The starting design is an antibody Fv set against an HPr family phosphocarrier protein from Lachnospiraceae.

Target sequence: MKNMNIYLNTPEDAINFVSTVSKVPYEADLSYGHCMVDAKSILGVLGMAVRKKAKLTIYGEKNMDEVAKELKRYAA

Starting design: VH: EVQLQQSGAELVRPGASVKLSCTASGFTFTDHLIHWVKQRPEQGLEWIGRILPADGITEYDPSFQGKATITADTSSNTAYLELSSLTSEDTAVYYCTRFFRSLEYKRDYWGQGTSVTVSS VL: DIQMTQSPASLSASVGETVTITCRASGNLNNELAWYQQKQGKSPQLLVYNANNLADGVPSRFSGSGSGTQYSLKINSLQPEDFGSYYCQHKDAFNRYTFGGGTKLEVK

Here is the predicted structure of the unmutated complex.
Amino acid sequence: MKNMNIYLNTPEDAINFVSTVSKVPYEADLSYGHCMVDAKSILGVLGMAVRKKAKLTIYGEKNMDEVAKELKRYAA
Amino acid sequence: EVQLQQSGAELVRPGASVKLSCTASGFTFTDHLIHWVKQRPEQGLEWIGRILPADGITEYDPSFQGKATITADTSSNTAYLELSSLTSEDTAVYYCTRFFRSLEYKRDYWGQGTSVTVSS
Amino acid sequence: DIQMTQSPASLSASVGETVTITCRASGNLNNELAWYQQKQGKSPQLLVYNANNLADGVPSRFSGSGSGTQYSLKINSLQPEDFGSYYCQHKDAFNRYTFGGGTKLEVK
Repeated sequence: MKNMNIYLNTPEDAINFVSTVSKVPYEADLSYGHCMVDAKSILGVLGMAVRKKAKLTIYGEKNMDEVAKELKRYAA
Repeated sequence: EVQLQQSGAELVRPGASVKLSCTASGFTFTDHLIHWVKQRPEQGLEWIGRILPADGITEYDPSFQGKATITADTSSNTAYLELSSLTSEDTAVYYCTRFFRSLEYKRDYWGQGTSVTVSS
Repeated sequence: DIQMTQSPASLSASVGETVTITCRASGNLNNELAWYQQKQGKSPQLLVYNANNLADGVPSRFSGSGSGTQYSLKINSLQPEDFGSYYCQHKDAFNRYTFGGGTKLEVK
């Protein structure tokens, strides 16, 4: 399981983030406070996480090297 | 090889409870969501809920609140589904599963199913 | 809450025929739709995710299509192993799952 804090500054960041997370072969959640949404859902991410420090949780660990590098641009 | 091995068939009386098991192998049990799905005879699939074994955090479909309780034992790599106050509507096959939702391919993994029969 | 209506409920077809199964939703699914196959006495298996992507190991005779509120699964040139039940599935932004009512595909 992988966890990281992320920050999406613009709606375009959210779109690109969802595209990147969608490459992950595992389920993934994005949480802020008591809210949790599917990190692969553009509607959920746009509605919850733009201009907020949120936690990405990925429920798996293998085959993550390239996606993890791409995700670092969103690290908070 | 990822496997989800479920417990054997159950014949139970109305009003009783039953606890089904799903033992995982071939992956890090604590790091993956485990889901439960119900299938009544000659009917479709119903999602019951899910658990993250590492933290014991659950989510349920609203229609299964109060009916289903999902737990996990990380020392035995086993998830459980407990069904309470059984009625004939609970007669079904119950699956545990690990879903995938990525463009990168591995198949989803399902247990073989556990048949529960509620008879008076 | 999104409701999904799958049609037809049952379908008879011969080997070599092409069939299409539809899933209609009460609201926009934003391509968050999967298709599952279940053969008699077996566990379900993923066929299609995100409306139009084939899962690993799925033959190319299967294809998913659609957007918004209407989605389809097409099976070209049916093979004997394709008979069984088919389900659409939606996952909402709150990680809750809904299955369609299913389509039973039987040999004619």

Residues are numbered sequentially along each chain, not by an antibody convention. Structures and binding changes alike come from computation, with nothing measured in the lab.

The heavy chain lies over the target's Met1, the loop from Pro25 to Glu27 and the stretch from Tyr59 to Glu61. The light chain covers the target strand from Met36 to Asp38, and both chains reach target Glu27 and Asp29. Each trial modifies the current lead, the best design so far, and is judged against it.

## Trial 1: Both chains

The changes are heavy-chain Ile57→Leu and light-chain Glu32→Arg, Ala93→Ser and Asn95→Ile. Ile57 has no steady contact. Glu32 sits near the like-charged target Asp38, Ala93 bonds to that residue backbone to backbone, and Asn95 rests on it while hydrogen-bonding to target Asp29.

The set is predicted to be beneficial and becomes the current lead. Arg32 forms a salt bridge with target Asp38 and bonds to the Lys40 backbone. Ser93 adds a hydrogen bond to target Ser41, Ile95 covers target Met36, Val37 and Asp38, and Leu57 meets target His34. Turning repulsion into attraction plausibly helps, though no single change can take the credit.

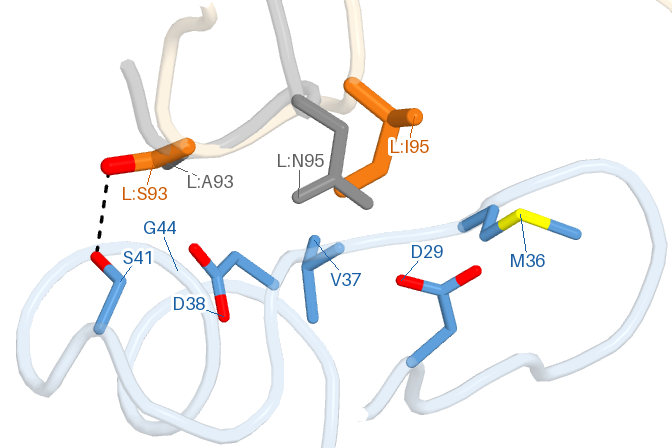
Light-chain Asn95→Ile and Ala93→Ser near target Asp29, Met36 to Asp38 and Ser41, with old side chains gray, new ones orange and target residues blue. Dashes in these pictures mark polar contacts in a single prediction; the text counts only contacts that most of the models share.

## Trial 2: Heavy-chain CDR3

Heavy-chain Arg101→Gly comes with Leu103→Asp. Arg101 forms salt bridges with target Glu27 and Asp29, bonds to the Glu27 backbone and lies against Tyr59. Leu103 has no lasting contact.

This pair is predicted to be helpful and is carried forward. Both new residues only graze the target, but the pose shifts. Heavy-chain Thr28 gains hydrogen bonds to target Glu61, while heavy-chain CDR2 loses contacts with target His34, Met36 and Lys55. Removing bulk may let the antibody settle better.

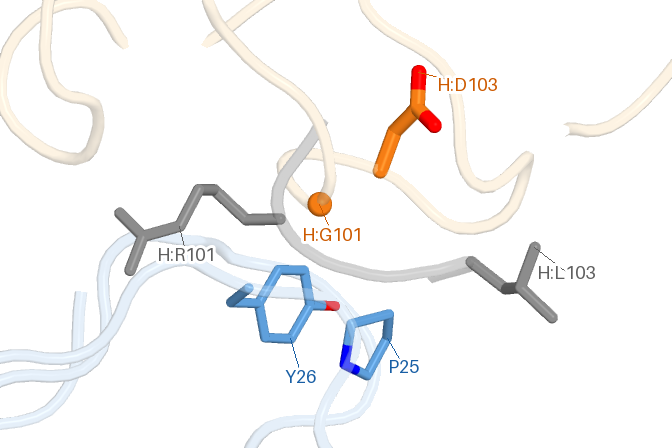
Heavy-chain Arg101→Gly and Leu103→Asp near target Pro25 and Tyr26, with the old binder laid onto the new pose.

## Trial 3: Heavy-chain 33, light-chain 95

Heavy-chain Leu33→Phe alters a residue resting on target Glu27 and Tyr59, and light-chain Ile95→Arg alters the one covering target Met36 to Asp38.

The combination is predicted to be strongly harmful. Phe33 keeps the same partners and Arg95 adds a salt bridge to target Asp29, but heavy-chain Thr28 loses target Glu61 and heavy-chain Asp31 no longer rests on target Met1. The larger side chains may displace that edge of the interface.

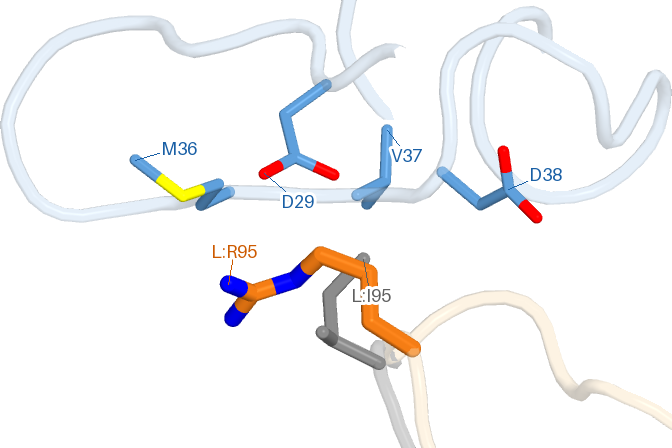
Light-chain Ile95→Arg beside target Asp29, Met36, Val37 and Asp38.

## Trial 4: Heavy-chain 54 and 101

Heavy-chain Ala54→Tyr accompanies Gly101→Ser. Ala54 brushes target Met1, and Gly101 lightly touches target Pro25 to Glu27 and Tyr59.

The result is predicted to be deleterious. Tyr54 now lies against target Met1, while Ser101 remains in marginal contact. The contacts do not explain the decline.

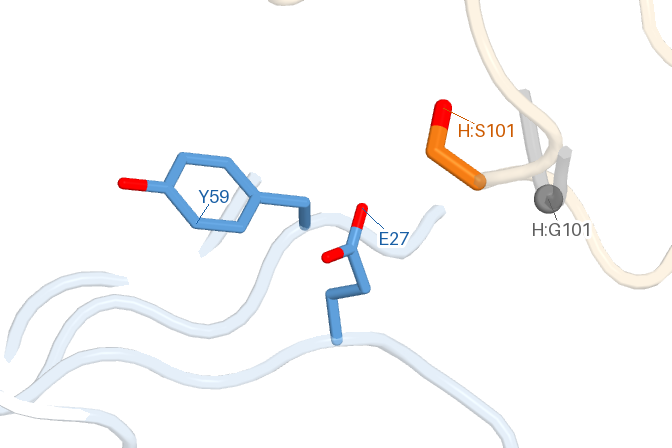
Heavy-chain Gly101→Ser near target Glu27 and Tyr59, with the old binder laid onto the new pose.

## Trial 5: One substitution and three reversions

Heavy-chain Asp31→Ser joins heavy-chain Gly101→Arg and light-chain Ser93→Ala and Ile95→Asn. Asp31 bonds to the backbones of target Met1 and Gly60, and Gly101 skims the target's Glu27 loop. Ser93 bonds to target Asp38 and Ser41, and Ile95 covers the adjoining strand.

Together they are predicted to be very harmful. Ser31 touches target Met1 without those hydrogen bonds, and heavy-chain His32 loses target Gly60 and Glu61. Arg101 returns without its salt bridges, Ala93 gives up target Ser41, and Asn95 bonds to target Asp29 and Met36. A loosened heavy-chain CDR1 is one possible cause.

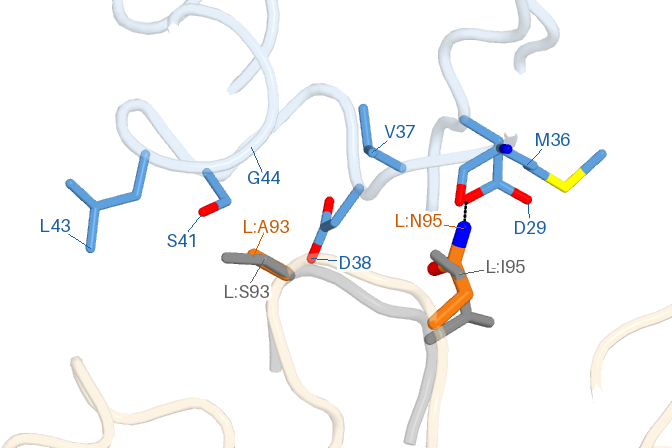
Light-chain Ile95→Asn and Ser93→Ala near target Asp29, Met36 to Asp38 and Ser41.

## Trial 6: Heavy-chain 31, light-chain 91

Heavy-chain Asp31→Asn removes a charge near target Glu61, from the residue holding target Met1 and Gly60. Light-chain Lys91→Tyr replaces a side chain that forms salt bridges with target Glu27, Asp29 and Asp38.

The pair is predicted to be severely deleterious, and no reliable complex emerges. Leaving the acidic cluster without its lysine seems the likelier cause, but this trial cannot separate the changes.

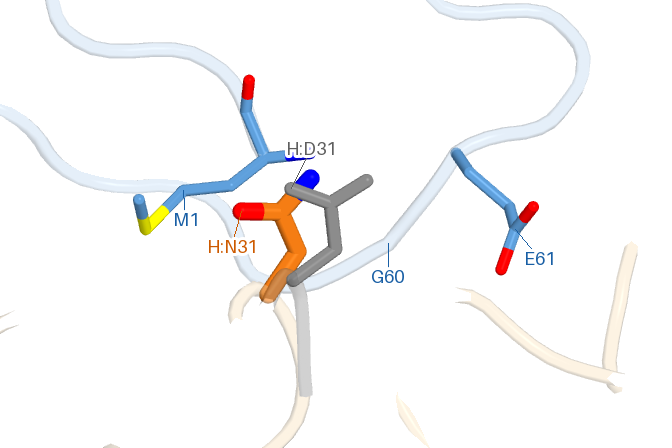
Heavy-chain Asp31→Asn near target Met1, Gly60 and Glu61, with the variant laid onto the earlier pose.

## Trial 7: Heavy-chain 27, light-chain 95

The changes are heavy-chain Phe27→Arg and light-chain Ile95→Thr. Phe27 grazes target Glu61, while Ile95 spans target Met36 to Asp38.

This is predicted to be harmful by a wide margin. Arg27 lands near the like-charged target Lys62, heavy-chain Thr28 loses its bonds to target Glu61, and Thr95 reaches only target Val37. Repulsion and reduced nonpolar coverage could both contribute.

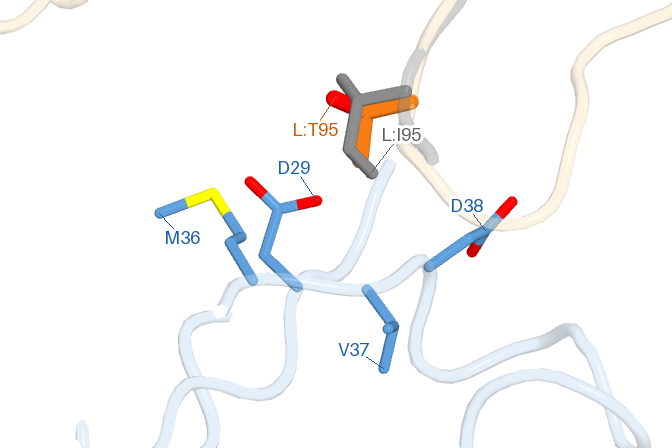
Light-chain Ile95→Thr beside target Asp29, Met36, Val37 and Asp38.

## Trial 8: Light-chain 91

Light-chain Lys91→Asn is made alone, at the residue bridging target Glu27, Asp29 and Asp38.

It is predicted to be highly deleterious, leaving the antibody without a dependable placement. Asparagine is short and neutral, so it probably can neither reach across these carboxylates nor offset their charge. Losing the lysine could therefore account for trial 6 as well.

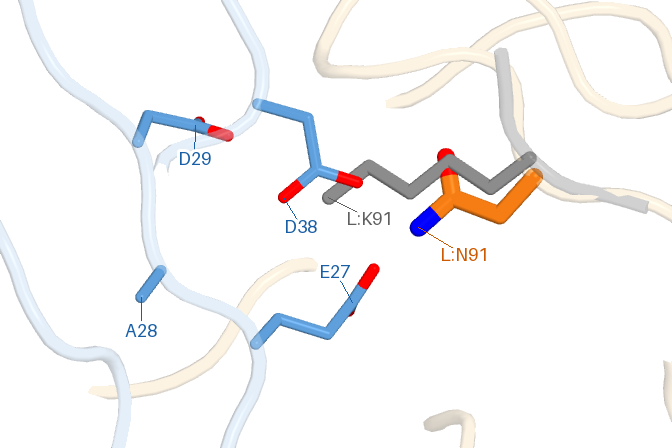
Light-chain Lys91→Asn near target Glu27, Asp29 and Asp38, with the variant laid onto the earlier pose.

## Trial 9: Heavy-chain 30, light-chain 32

Heavy-chain Thr30→Val is paired with light-chain Arg32→Lys. Thr30 brushes target Met1, and Arg32 forms a salt bridge with target Asp38 while leaning on Lys40.

The pair is predicted to be harmful. Val30 makes no steady contact, and Lys32 bonds to the target's Lys40 backbone but misses Asp38. Light-chain Lys91 also loses its bridge to target Asp29. Arginine's longer reach and broader charged group may matter here, beyond charge alone.

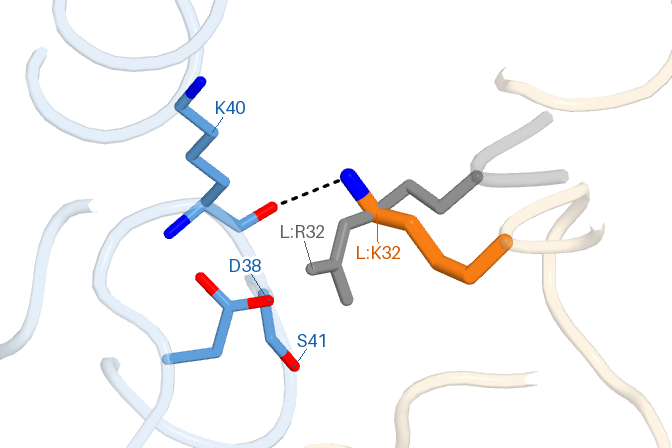
Light-chain Arg32→Lys beside target Asp38, Lys40 and Ser41.

## Trial 10: Heavy-chain 33, light-chain 93

Heavy-chain Leu33→Tyr comes with light-chain Ser93→Glu. Leu33 rests on target Glu27 and Tyr59, and Ser93 bonds to target Ser41 and the Asp38 backbone.

The outcome is predicted to be strongly deleterious, with no trustworthy pose. The ring may crowd the site at 33, and the glutamate may be repelled by target Asp38.

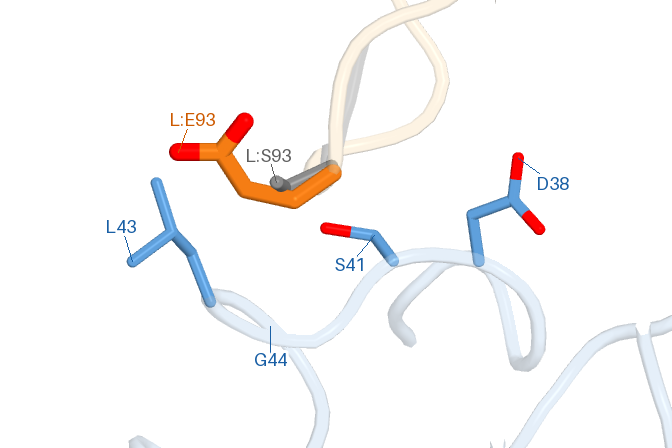
Light-chain Ser93→Glu near target Asp38, Ser41, Leu43 and Gly44.

## Trial 11: Heavy-chain 32 and 102

Heavy-chain His32→Glu accompanies Ser102→Ala. His32 lies on target Gly60 and hydrogen-bonds to Glu61, whereas Ser102 only skims target Pro25, Tyr26 and Tyr59.

These changes are predicted to be very harmful, and the placement becomes uncertain. Glu32 would face target Glu61 with a carboxylate instead of a hydrogen-bond donor, making it the stronger suspect.

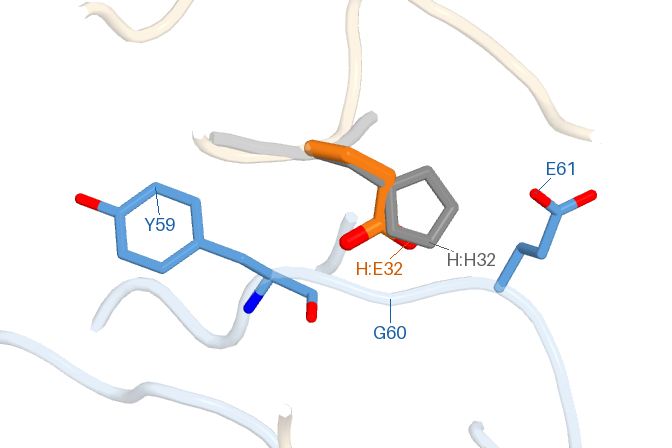
Heavy-chain His32→Glu near target Tyr59, Gly60 and Glu61, with the variant laid onto the earlier pose.

## Trial 12: Heavy-chain 33

Heavy-chain Leu33→Phe now appears by itself, at the contact with target Glu27 and Tyr59.

The change is predicted to be severely harmful, and no convincing complex forms in the model. With trials 3 and 10, this suggests a space that accepts leucine but poorly accommodates a rigid aromatic ring.

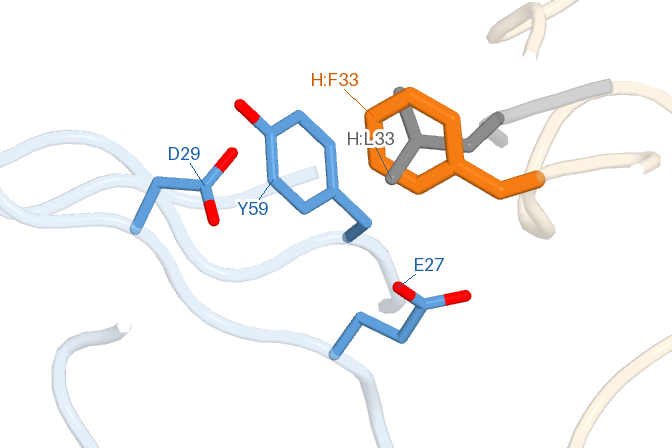
Heavy-chain Leu33→Phe near target Glu27, Asp29 and Tyr59.

## Trial 13: Heavy-chain 103, light-chain 93

The changes are heavy-chain Asp103→Phe and light-chain Ser93→His. Asp103 grazes target Tyr26, and Ser93 bonds to target Asp38 and Ser41.

They are predicted to be deleterious. Phe103 settles against target Pro25, Tyr26 and Asn63, and His93 keeps the backbone bond while trading target Ser41 for Gly44. However, light-chain Lys91 loses its bridge to target Asp29, which may outweigh the added contact.

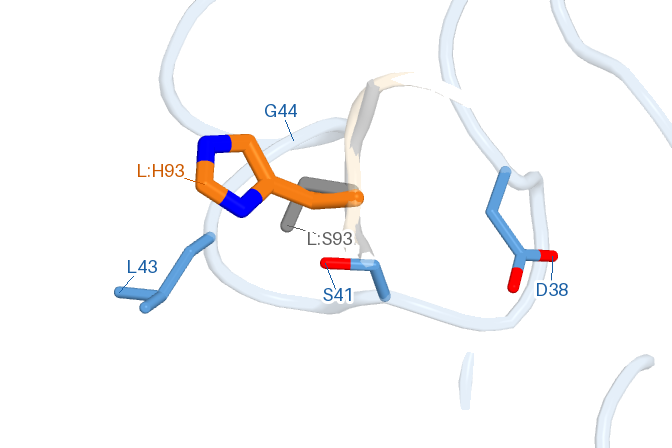
Light-chain Ser93→His near target Asp38, Ser41, Leu43 and Gly44.

## Trial 14: Three loops

Heavy-chain His32→Tyr, Gly101→Trp and Asp103→Leu join light-chain Lys91→Asn. His32 holds target Gly60 and Glu61, Gly101 and Asp103 skim the loop around target Tyr26, and Lys91 bridges the acidic cluster.

The set is predicted to be highly harmful and yields no reliable pose. Lys91→Asn does this alone, so little can be learned about the other changes.

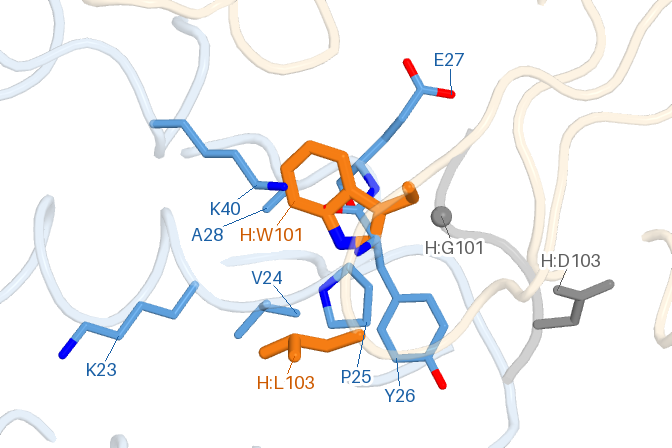
Heavy-chain Gly101→Trp and Asp103→Leu near target Lys23 to Ala28, with the variant laid onto the earlier pose.

## Trial 15: Light-chain 93

Light-chain Ser93→Ala removes the hydroxyl that bonds to target Ser41, from a residue that also bonds to the Asp38 backbone.

This reversion is predicted to be beneficial and gives the new current lead. Ala93 keeps the backbone bond. Elsewhere, heavy-chain Asp103 meets target Lys62 and heavy-chain Glu104 forms a salt bridge with it. The hydroxyl is apparently dispensable, perhaps because its bond does not repay the cost of shedding water. A change carried in a successful group, as in trial 1, need not be useful itself.

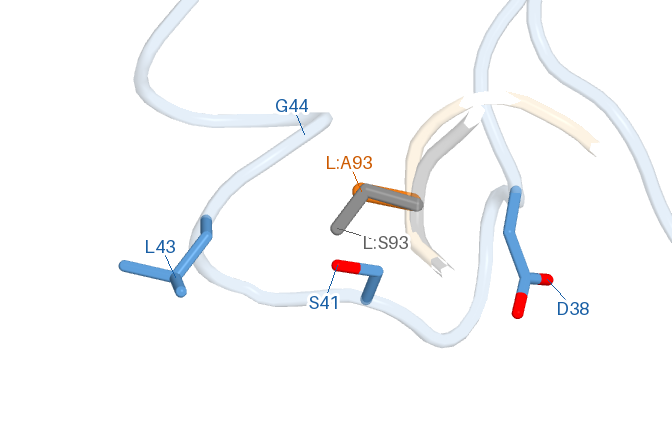
Light-chain Ser93→Ala near target Asp38, Ser41, Leu43 and Gly44.

## Trial 16: Light-chain CDR1

Light-chain Leu29→Ile comes with Asn30→Asp. Leu29 has no steady target contact, and Asn30 brushes target Leu43.

The pair is predicted to be helpful and is kept. Ile29 stays off the target and Asp30 grazes target Ile42, while heavy-chain Asp103 and Lys106 lose contact with target Lys62 and Pro25, respectively. The contacts offer no clear reason for the gain.

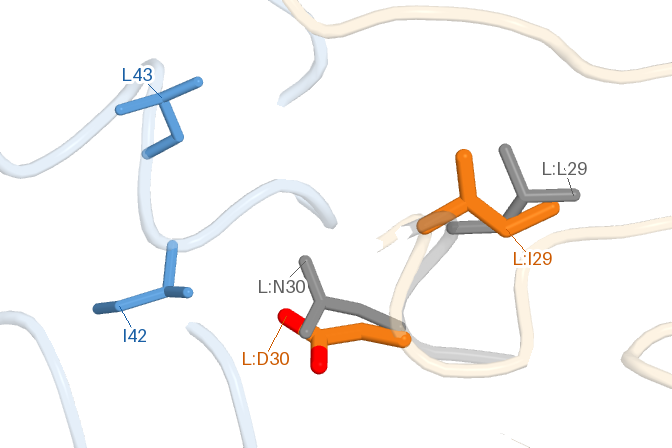
Light-chain Asn30→Asp and Leu29→Ile near target Ile42 and Leu43.

## Trial 17: Across the heavy chain

Heavy-chain Asp31→Ser accompanies the reversions Leu57→Ile, Gly101→Arg and Asp103→Leu. Asp31 bonds to target Met1 and Gly60, and Gly101 now bonds to the target's Glu27 backbone. Leu57 grazes target Met36, and Asp103 grazes target Pro25 and Tyr26.

The combination is predicted to be strongly deleterious. Ser31 and Arg101 make only glancing contact, and Ile57 and Leu103 make none that lasts. Heavy-chain Thr28, His32 and Leu33 also lose interactions, suggesting a general loosening. Trial 5 shares the changes at 31 and 101, but neither is isolated.

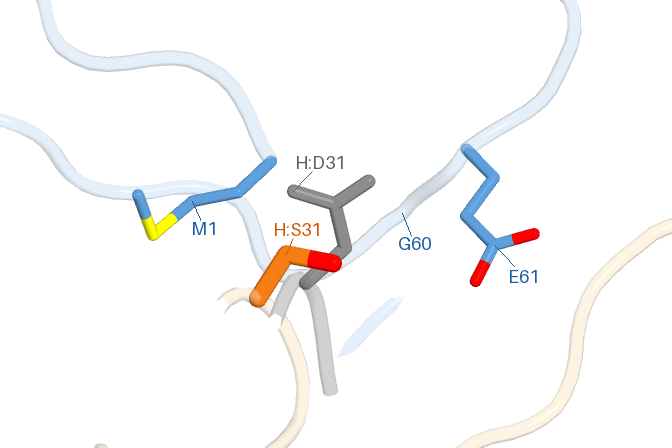
Heavy-chain Asp31→Ser near target Met1, Gly60 and Glu61.

## What the predictions favor

The best design comes from trial 16 and is predicted to bind far better than the start, with a confidently modelled interface. It carries heavy-chain Ile57→Leu, Arg101→Gly and Leu103→Asp, and light-chain Leu29→Ile, Asn30→Asp, Glu32→Arg and Asn95→Ile.

Final design: VH: EVQLQQSGAELVRPGASVKLSCTASGFTFTDHLIHWVKQRPEQGLEWIGRILPADGLTEYDPSFQGKATITADTSSNTAYLELSSLTSEDTAVYYCTRFFGSDEYKRDYWGQGTSVTVSS VL: DIQMTQSPASLSASVGETVTITCRASGNIDNRLAWYQQKQGKSPQLLVYNANNLADGVPSRFSGSGSGTQYSLKINSLQPEDFGSYYCQHKDAFIRYTFGGGTKLEVK

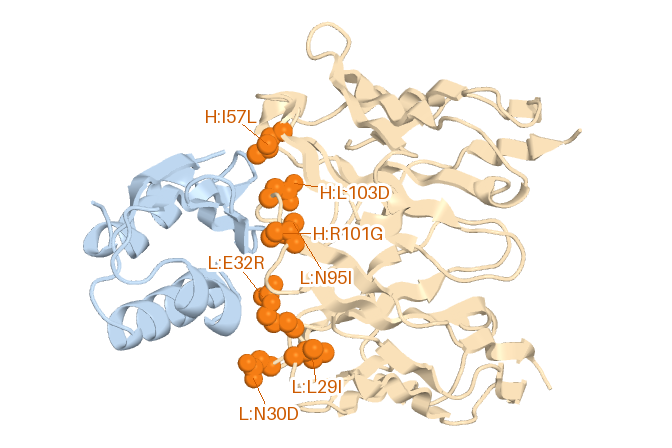
The final complex, with the target pale blue, the binder pale orange and side chains that differ from the start as orange spheres.

The predictions favor well-placed positive charge against target Glu27, Asp29 and Asp38. Light-chain Lys91 has the clearest support, joined by light-chain Arg32 and heavy-chain Arg50. Shape matters alongside charge: heavy-chain 33 favors leucine against target Glu27 and Tyr59, and light-chain 93 favors a small alanine that keeps the backbone bond to target Asp38.

Grouped changes give weaker support to nonpolar isoleucine at light-chain 95 over target Met36 to Asp38, and to glycine at heavy-chain 101. They also favor keeping the hydrogen bonds from heavy-chain Thr28, Asp31 and His32 to target Met1, Gly60 and Glu61.

The predictions argue against removing the charge at light-chain 91 or putting an aromatic ring at heavy-chain 33. More tentatively, they discourage acids at heavy-chain 32 or light-chain 32 and 93, and bulk that gains local contact while disturbing the existing network.